Q: A lone histidine sits in a loop at a glycine-rich site on the target, a PAAR domain-containing protein from Burkholderiaceae. The binder is a nanobody, numbered sequentially along its chain.

Target: MRKAVVRHGDPTTTGGLVVAQSSKRFDNGKIVALDGDEATCGDCSGIFKILGTGKGMDEKNRCAVVEQDLVLCPCGKNRVLVGKNPGIFIG

Starting nanobody: QVQLVESGGGLVQPGGSLRLSCAASRSISSFLEVGWYRQAPGKERESVASHFDNGKKRYADSVKGRFTISRDNAKNTVYLQMNSLKPEDTAVYYCTTHERGADEFSWGQGTQVTVSS

Backbone model:
Amino acid sequence: MRKAVVRHGDPTTTGGLVVAQSSKRFDNGKIVALDGDEATCGDCSGIFKILGTGKGMDEKNRCAVVEQDLVLCPCGKNRVLVGKNPGIFIG
Amino acid sequence: QVQLVESGGGLVQPGGSLRLSCAASRSISSFLEVGWYRQAPGKERESVASHFDNGKKRYADSVKGRFTISRDNAKNTVYLQMNSLKPEDTAVYYCTTHERGADEFSWGQGTQVTVSS
Repeated sequence: MRKAVVRHGDPTTTGGLVVAQSSKRFDNGKIVALDGDEATCGDCSGIFKILGTGKGMDEKNRCAVVEQDLVLCPCGKNRVLVGKNPGIFIG
Repeated sequence: QVQLVESGGGLVQPGGSLRLSCAASRSISSFLEVGWYRQAPGKERESVASHFDNGKKRYADSVKGRFTISRDNAKNTVYLQMNSLKPEDTAVYYCTTHERGADEFSWGQGTQVTVSS
């Protein structure tokens, strides 16, 4: 199943947003998220690492973050989504 | 929804300081994130500093030790103190926020910072 690569500013299932600022790649003006980038959580206070699972695309041994990847925050329910105009897909 | 207005930009010599302000149209106390981005001519927009609702701050490597983000919840205002300015800091600086429940960052109109001798 193809999954979209997540970018800086994309939403999460709890109402947070992805904070991805380490990749040099862009997708429609948004920096691509890599494993270990962070996201906020609508149900938790602070910012937490994303566990990226996007095999087949990586940068300096960090794979891409794809839709539905888990944000490692205390609620255990926070997953990244893809926002508008996804242009990169893996799978 | 939230409206953001930046101020405090201007022309300054290398080594100088500026403080940028960002006034929000309503309370920022519940916002998940407030921050500053910049965009130089011909370059992509980049994050400069972020302040999260648990007090944690993040800075671009190029500004660490020189810039400080802060917030004043009573005034609904976010600040960026910029010290030891360099010509490469020349850019339009944008205030950003993420309100709990919003699906996108909110952005201000930007304020020009020019560092030149």

How do they meet?

A: All structures and outcomes here are model predictions, not measurements. The nanobody's framework hydrogen-bonds to that histidine, His8, while its CDR loops cover neighboring strands and loops. Each mutant is compared with the working design, the best so far.

Q: Does Asn54Gln, in CDR2, show enhanced predicted affinity?

A: No, greatly diminished. Asn54 rests against the target's Ser45 and Gly46, whereas the mutant has no reliable pose. Glutamine keeps the amide but adds a carbon, perhaps too much so close to the target's backbone.

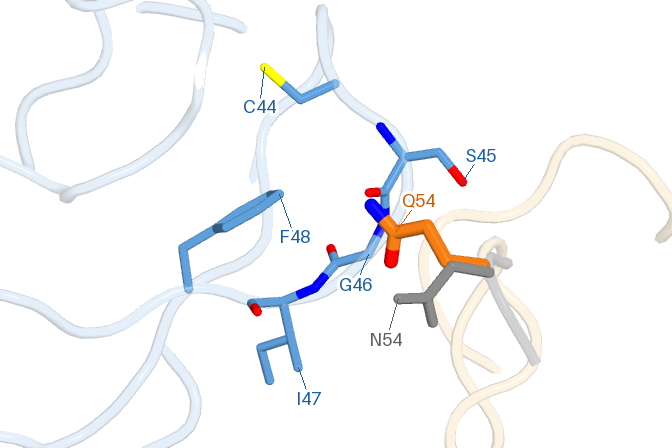
Asn54Gln overlaid on the earlier pose near Ser45 and Gly46, with the old side chain gray, the new orange and target residues blue. Only one of the repeated predictions is pictured each time, with dashes for its possible hydrogen bonds; some don't hold up in repeat predictions, and the text doesn't count them.

Q: Is the nanobody expected to bind better with Lys56Ser/Glu104Phe?

A: No, worse. Lys56 in CDR2 only grazes the target's Ile47, while Glu104 in CDR3 forms a salt bridge with its Lys84. The mutant's placement is uncertain. Phenylalanine cannot pair with a charge, but either swap could be responsible.

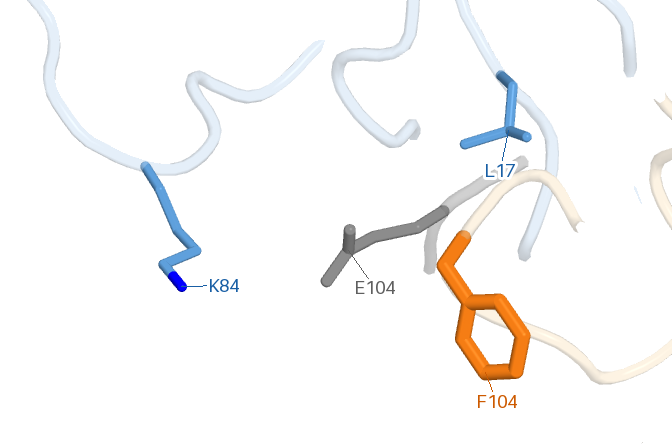
Glu104Phe with the target's Leu17 and Lys84.

Q: What is the predicted impact of Glu33Pro/Asp53Asn on binding strength?

A: It falls sharply. Glu33 in CDR1 brushes the target's Val19 and Thr40, and Asp53 in CDR2 hydrogen-bonds to its Ser45 and the Gly46 backbone. No dependable pose emerges. Proline restricts the backbone and asparagine removes a charge, and this pair cannot separate those effects.

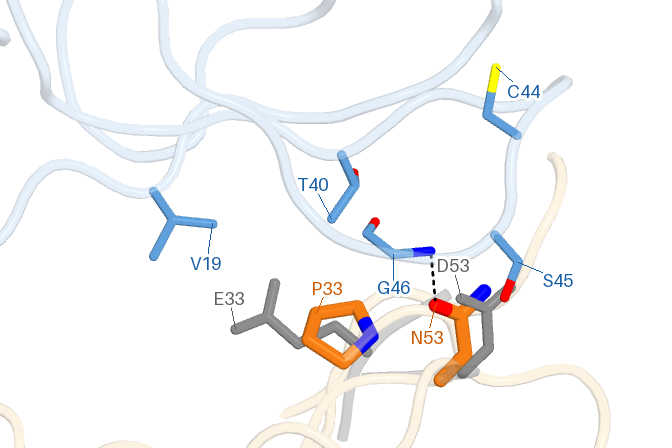
Glu33Pro and Asp53Asn with the target's Val19, Thr40, Ser45 and Gly46.

Q: Does Leu32Ile/Phe52Trp raise the computed affinity?

A: Yes, and this becomes the working design. In CDR1, Leu32 touches the target's Thr40 and Cys41, while isoleucine keeps only Thr40. In CDR2, Phe52 lies against the target's Val19, Thr40 and Ile47, while tryptophan covers Gly46 and Ile47. A broad ring may suit the exposed backbone at a glycine, but neither swap can be credited separately.

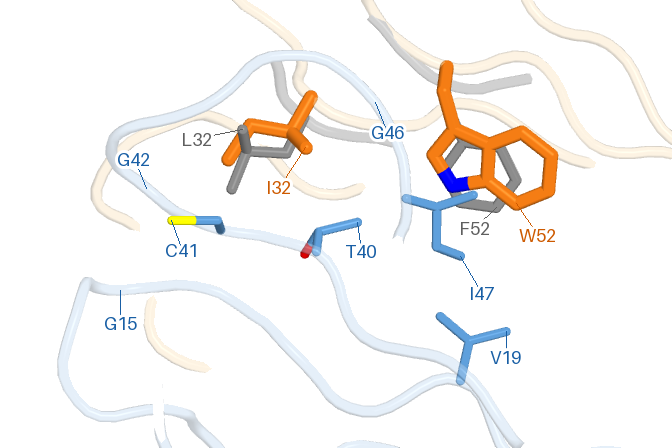
Leu32Ile and Phe52Trp with the target's Val19, Thr40, Cys41, Gly46 and Ile47.

Q: Should Asp53Ala/Asn54Ser make it bind better?

A: No, the prediction is far worse. The original pair sits against the target's Ser45 and Gly46, with Asp53 bonding to the Gly46 backbone. The mutant cannot be placed with confidence. Alanine has no hydrogen-bonding side chain and serine has less reach, so either could loosen this patch.

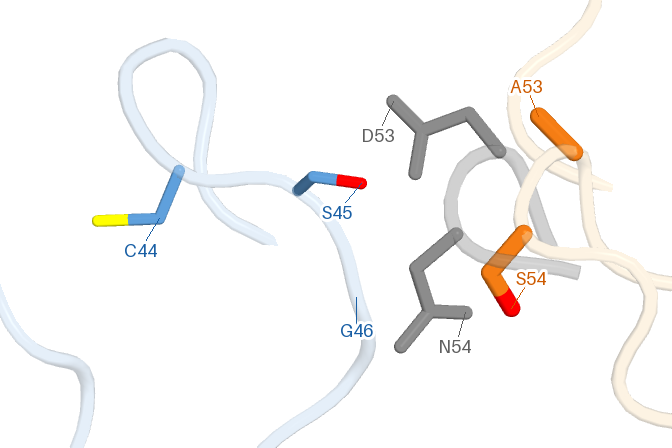
Asp53Ala and Asn54Ser with the target's Cys44, Ser45 and Gly46.

Q: How does Arg100Tyr, in CDR3, affect modelled binding strength?

A: It drops steeply. Arg100 hydrogen-bonds to the backbone of the target's Gly42, and the mutant finds no convincing pose. A rigid ring probably cannot present a donor where the long, flexible arginine does.

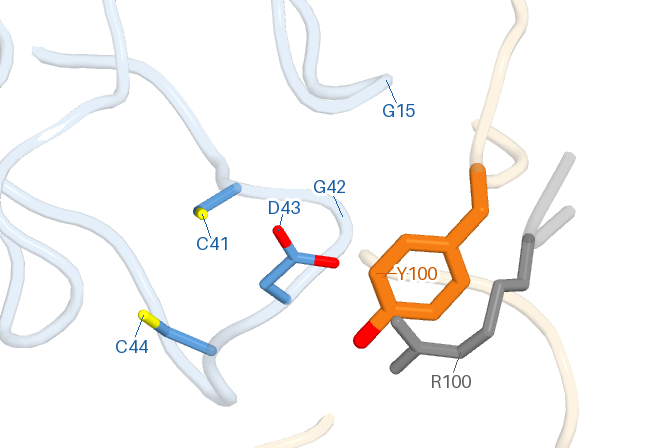
Arg100Tyr overlaid on the earlier pose near the target's Cys41, Gly42 and Asp43.

Q: Is affinity predicted to improve with Arg100Lys?

A: No, it is diminished. Lysine only skims the target's Gly42, and the backbone hydrogen bond is gone. Since the positive charge remains, arginine's reach and flat array of donors seem to matter beyond charge alone.

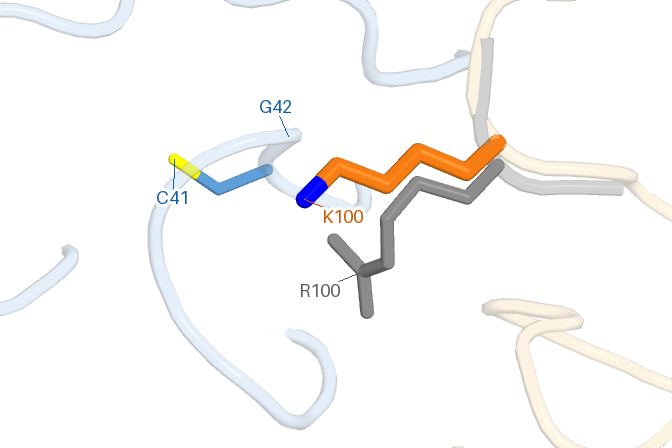
Arg100Lys with the target's Cys41 and Gly42.

Q: Does the model favor binding with Phe105Gly, in CDR3?

A: No, it is much worse. Phe105 lies across the target's His8, Gly9 and Leu17, and with glycine the pose is unresolved. Removing the ring presumably uncovers that surface, and may also make the loop floppier.

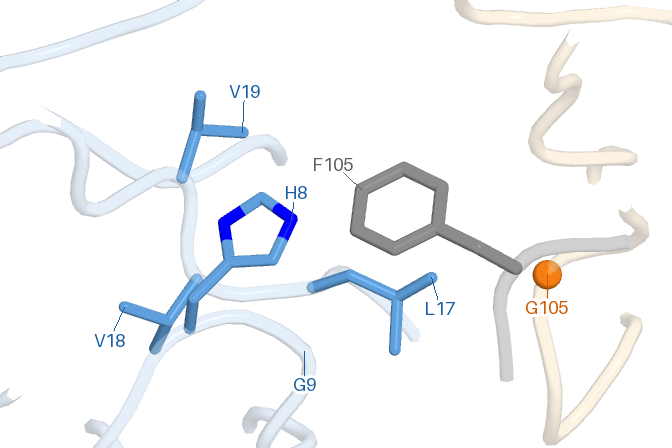
Phe105Gly overlaid on the earlier pose near the target's His8, Gly9 and Leu17.

Q: What does Glu33Pro alone do to predicted binding strength?

A: It decreases greatly, with no trustworthy pose. Glu33 makes only glancing contact with the target's Val19 and Thr40, which hardly explains the loss. Proline lacks a backbone NH and may distort the nanobody where CDR1 joins the framework.

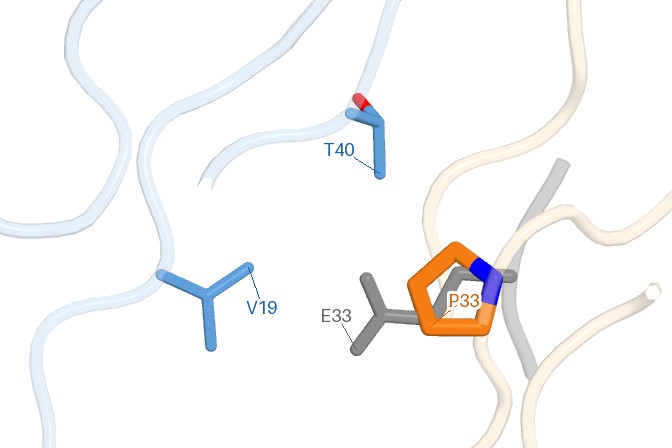
Glu33Pro with the target's Val19 and Thr40.

Q: Does His98Tyr, in CDR3, enhance the expected affinity?

A: No, it is greatly reduced. His98 nestles against the target's Gly16 and Leu17, but the tyrosine mutant has no settled placement. The larger ring may not fit against that strand.

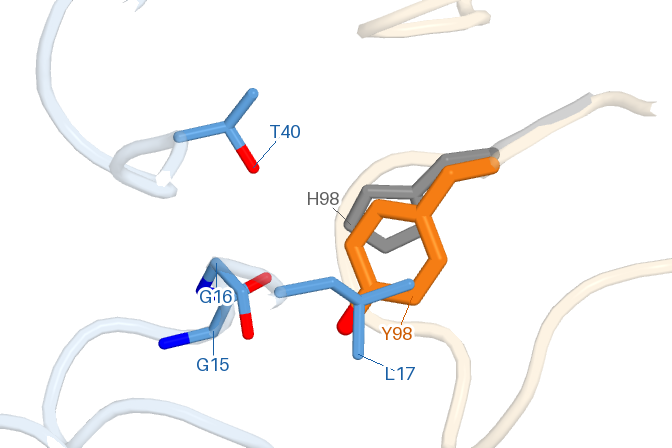
His98Tyr overlaid on the earlier pose near the target's Gly16 and Leu17.

Q: Is binding predicted to be better with His98Phe?

A: No, far worse, again without a credible pose to replace histidine's fit on the target's Gly16 and Leu17. Tyrosine's hydroxyl therefore cannot be the whole problem. The position seems to need histidine's compact ring, its polar nitrogens, or both.

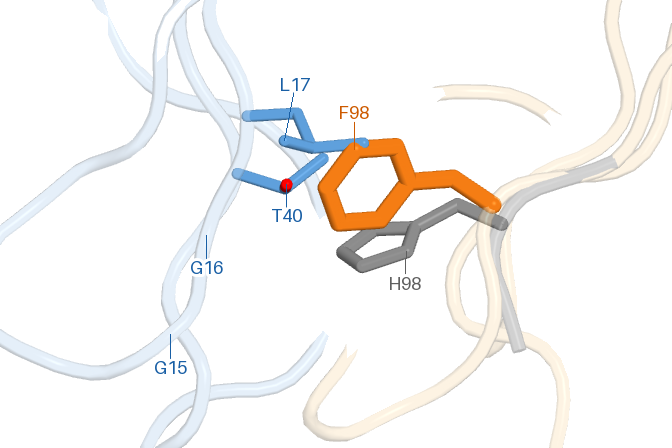
His98Phe overlaid on the earlier pose near the target's Gly16 and Leu17.

Q: What is the computed effect of Trp52Tyr on binding strength?

A: It increases, and tyrosine enters the working design. The ring keeps the target's Ile47 and trades Gly46 for Thr40. A narrower aromatic may settle well between threonine and isoleucine, though that exchange does not clearly explain a gain.

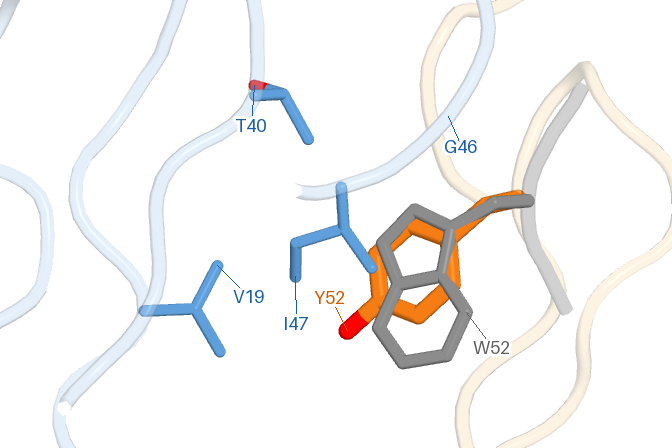
Trp52Tyr with the target's Thr40, Gly46 and Ile47.

Q: Does Arg100His show higher modelled affinity?

A: No, lower. Histidine leans on the target's Gly42 without making arginine's backbone hydrogen bond. As with lysine, being near the glycine appears to be no substitute for bonding to it.

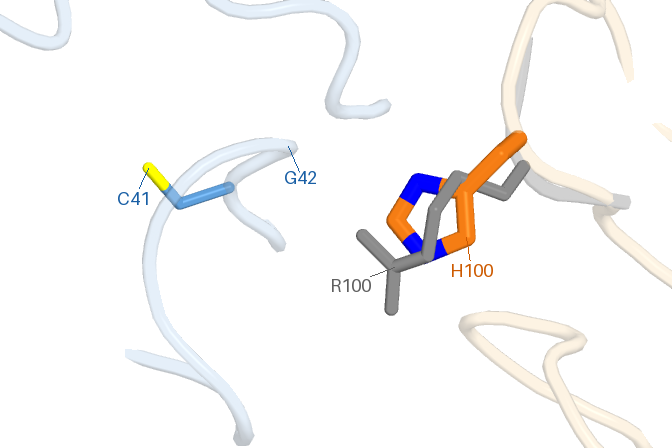
Arg100His with the target's Cys41 and Gly42.

Q: Is the nanobody expected to bind better with Phe105Tyr?

A: Yes, better, and the swap is carried forward. Both rings cover the target's His8, Gly9 and Leu17, so the contacts do not account for the gain. A hydroxyl might suit the partly polar surroundings, but no new hydrogen bond to the target appears.

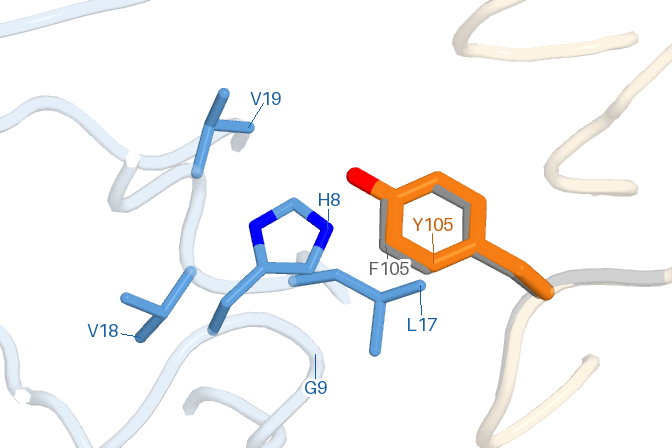
Phe105Tyr with the target's His8, Gly9 and Leu17.

Q: How does predicted binding strength respond to Asn54Ser/Arg100Ala?

A: It falls a long way, and the pose becomes uncertain. Serine shortens the side chain lying on the target's Ser45 and Gly46, and alanine cannot make arginine's bond to Gly42. The earlier Arg100 mutants make alanine a suspect, but serine may contribute too.

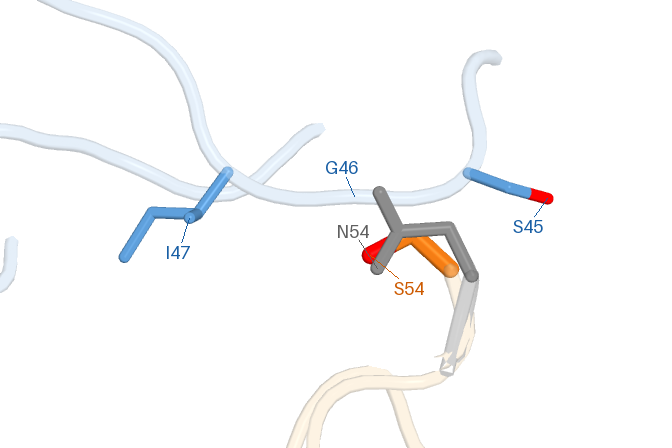
Asn54Ser overlaid on the earlier pose near the target's Ser45, Gly46 and Ile47.

Q: Does Tyr52Trp enhance the computed affinity at this point?

A: No, it is comparable, so tyrosine stays. Tryptophan holds the target's Ile47 but gives up Thr40. Tyrosine's earlier advantage thus looks uncertain or dependent on the rest of the design, and an aromatic ring on Ile47 is the common feature.

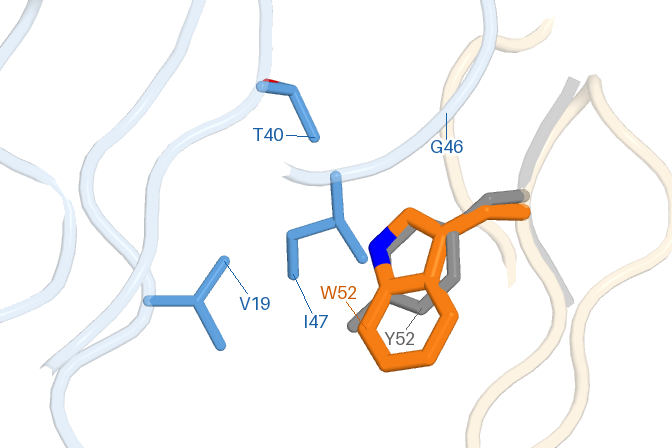
Tyr52Trp with the target's Thr40, Gly46 and Ile47.

Q: Would Glu33Leu/Arg100Leu be predicted to bind better?

A: No, far worse, with no reliable placement. Glu33 is only marginally in touch with the target's Val19 and Thr40, whereas Arg100 bonds to its Gly42 backbone, which a leucine side chain cannot do. That could be enough, leaving the effect of Glu33Leu unknown.

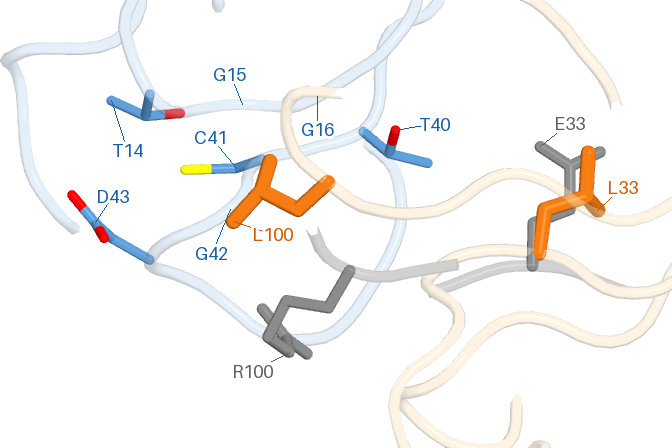
Glu33Leu and Arg100Leu with the target's Thr40, Cys41 and Gly42.

Q: What is the expected impact of Asp53Asn alone on binding strength?

A: It is essentially unaffected, and aspartate stays. Asparagine preserves both the packing on the target's Ser45 and the hydrogen bond to the Gly46 backbone, so the charge seems dispensable. This also points to proline as the trouble in Glu33Pro/Asp53Asn.

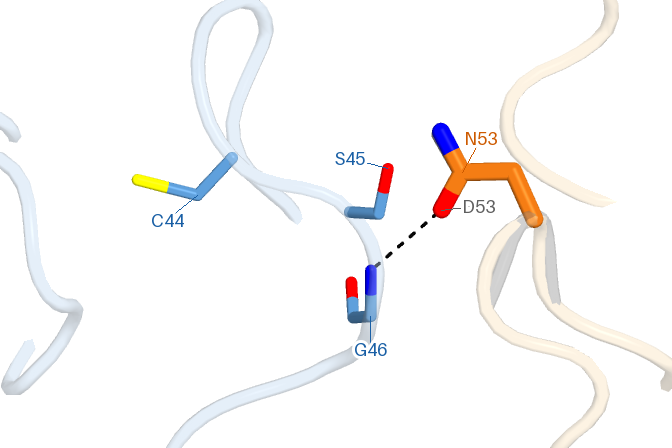
Asp53Asn with the target's Cys44, Ser45 and Gly46.

Q: Which design is best overall?

A: The one carrying Leu32Ile/Phe52Tyr/Phe105Tyr. It is predicted to bind far better than the starting nanobody, with a confidently modelled interface.

Final nanobody: QVQLVESGGGLVQPGGSLRLSCAASRSISSFIEVGWYRQAPGKERESVASHYDNGKKRYADSVKGRFTISRDNAKNTVYLQMNSLKPEDTAVYYCTTHERGADEYSWGQGTQVTVSS

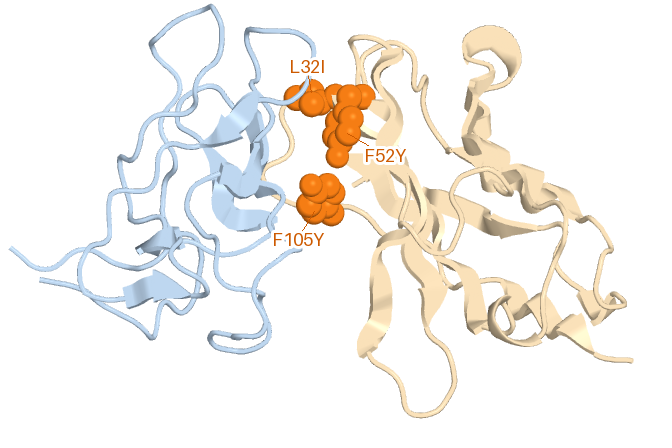
The final complex, with the target pale blue, the nanobody pale orange and side chains that differ from the start as orange spheres.

Q: What does this target want from a binder?

A: The predictions favor aromatic rings on two patches: tyrosine or tryptophan at binder position 52 against the target's Ile47, and tyrosine at 105 over its His8, Gly9 and Leu17.

Near the target's other glycines, they favor precisely sized polar side chains. These are histidine at 98 against Gly16 and Leu17, arginine at 100 bonding to the Gly42 backbone, and aspartate or asparagine at 53 with asparagine at 54 along Ser45 and Gly46.

The binder's Ile32 rests on the target's Thr40, its Tyr37 bonds to His8, its Ser47 meets Gln21, and its Arg58 pairs with Glu38, though none is varied alone.

The predictions argue against proline at binder position 33, glutamine at 54, larger rings at 98, glycine at 105, and replacing Arg100, even with lysine.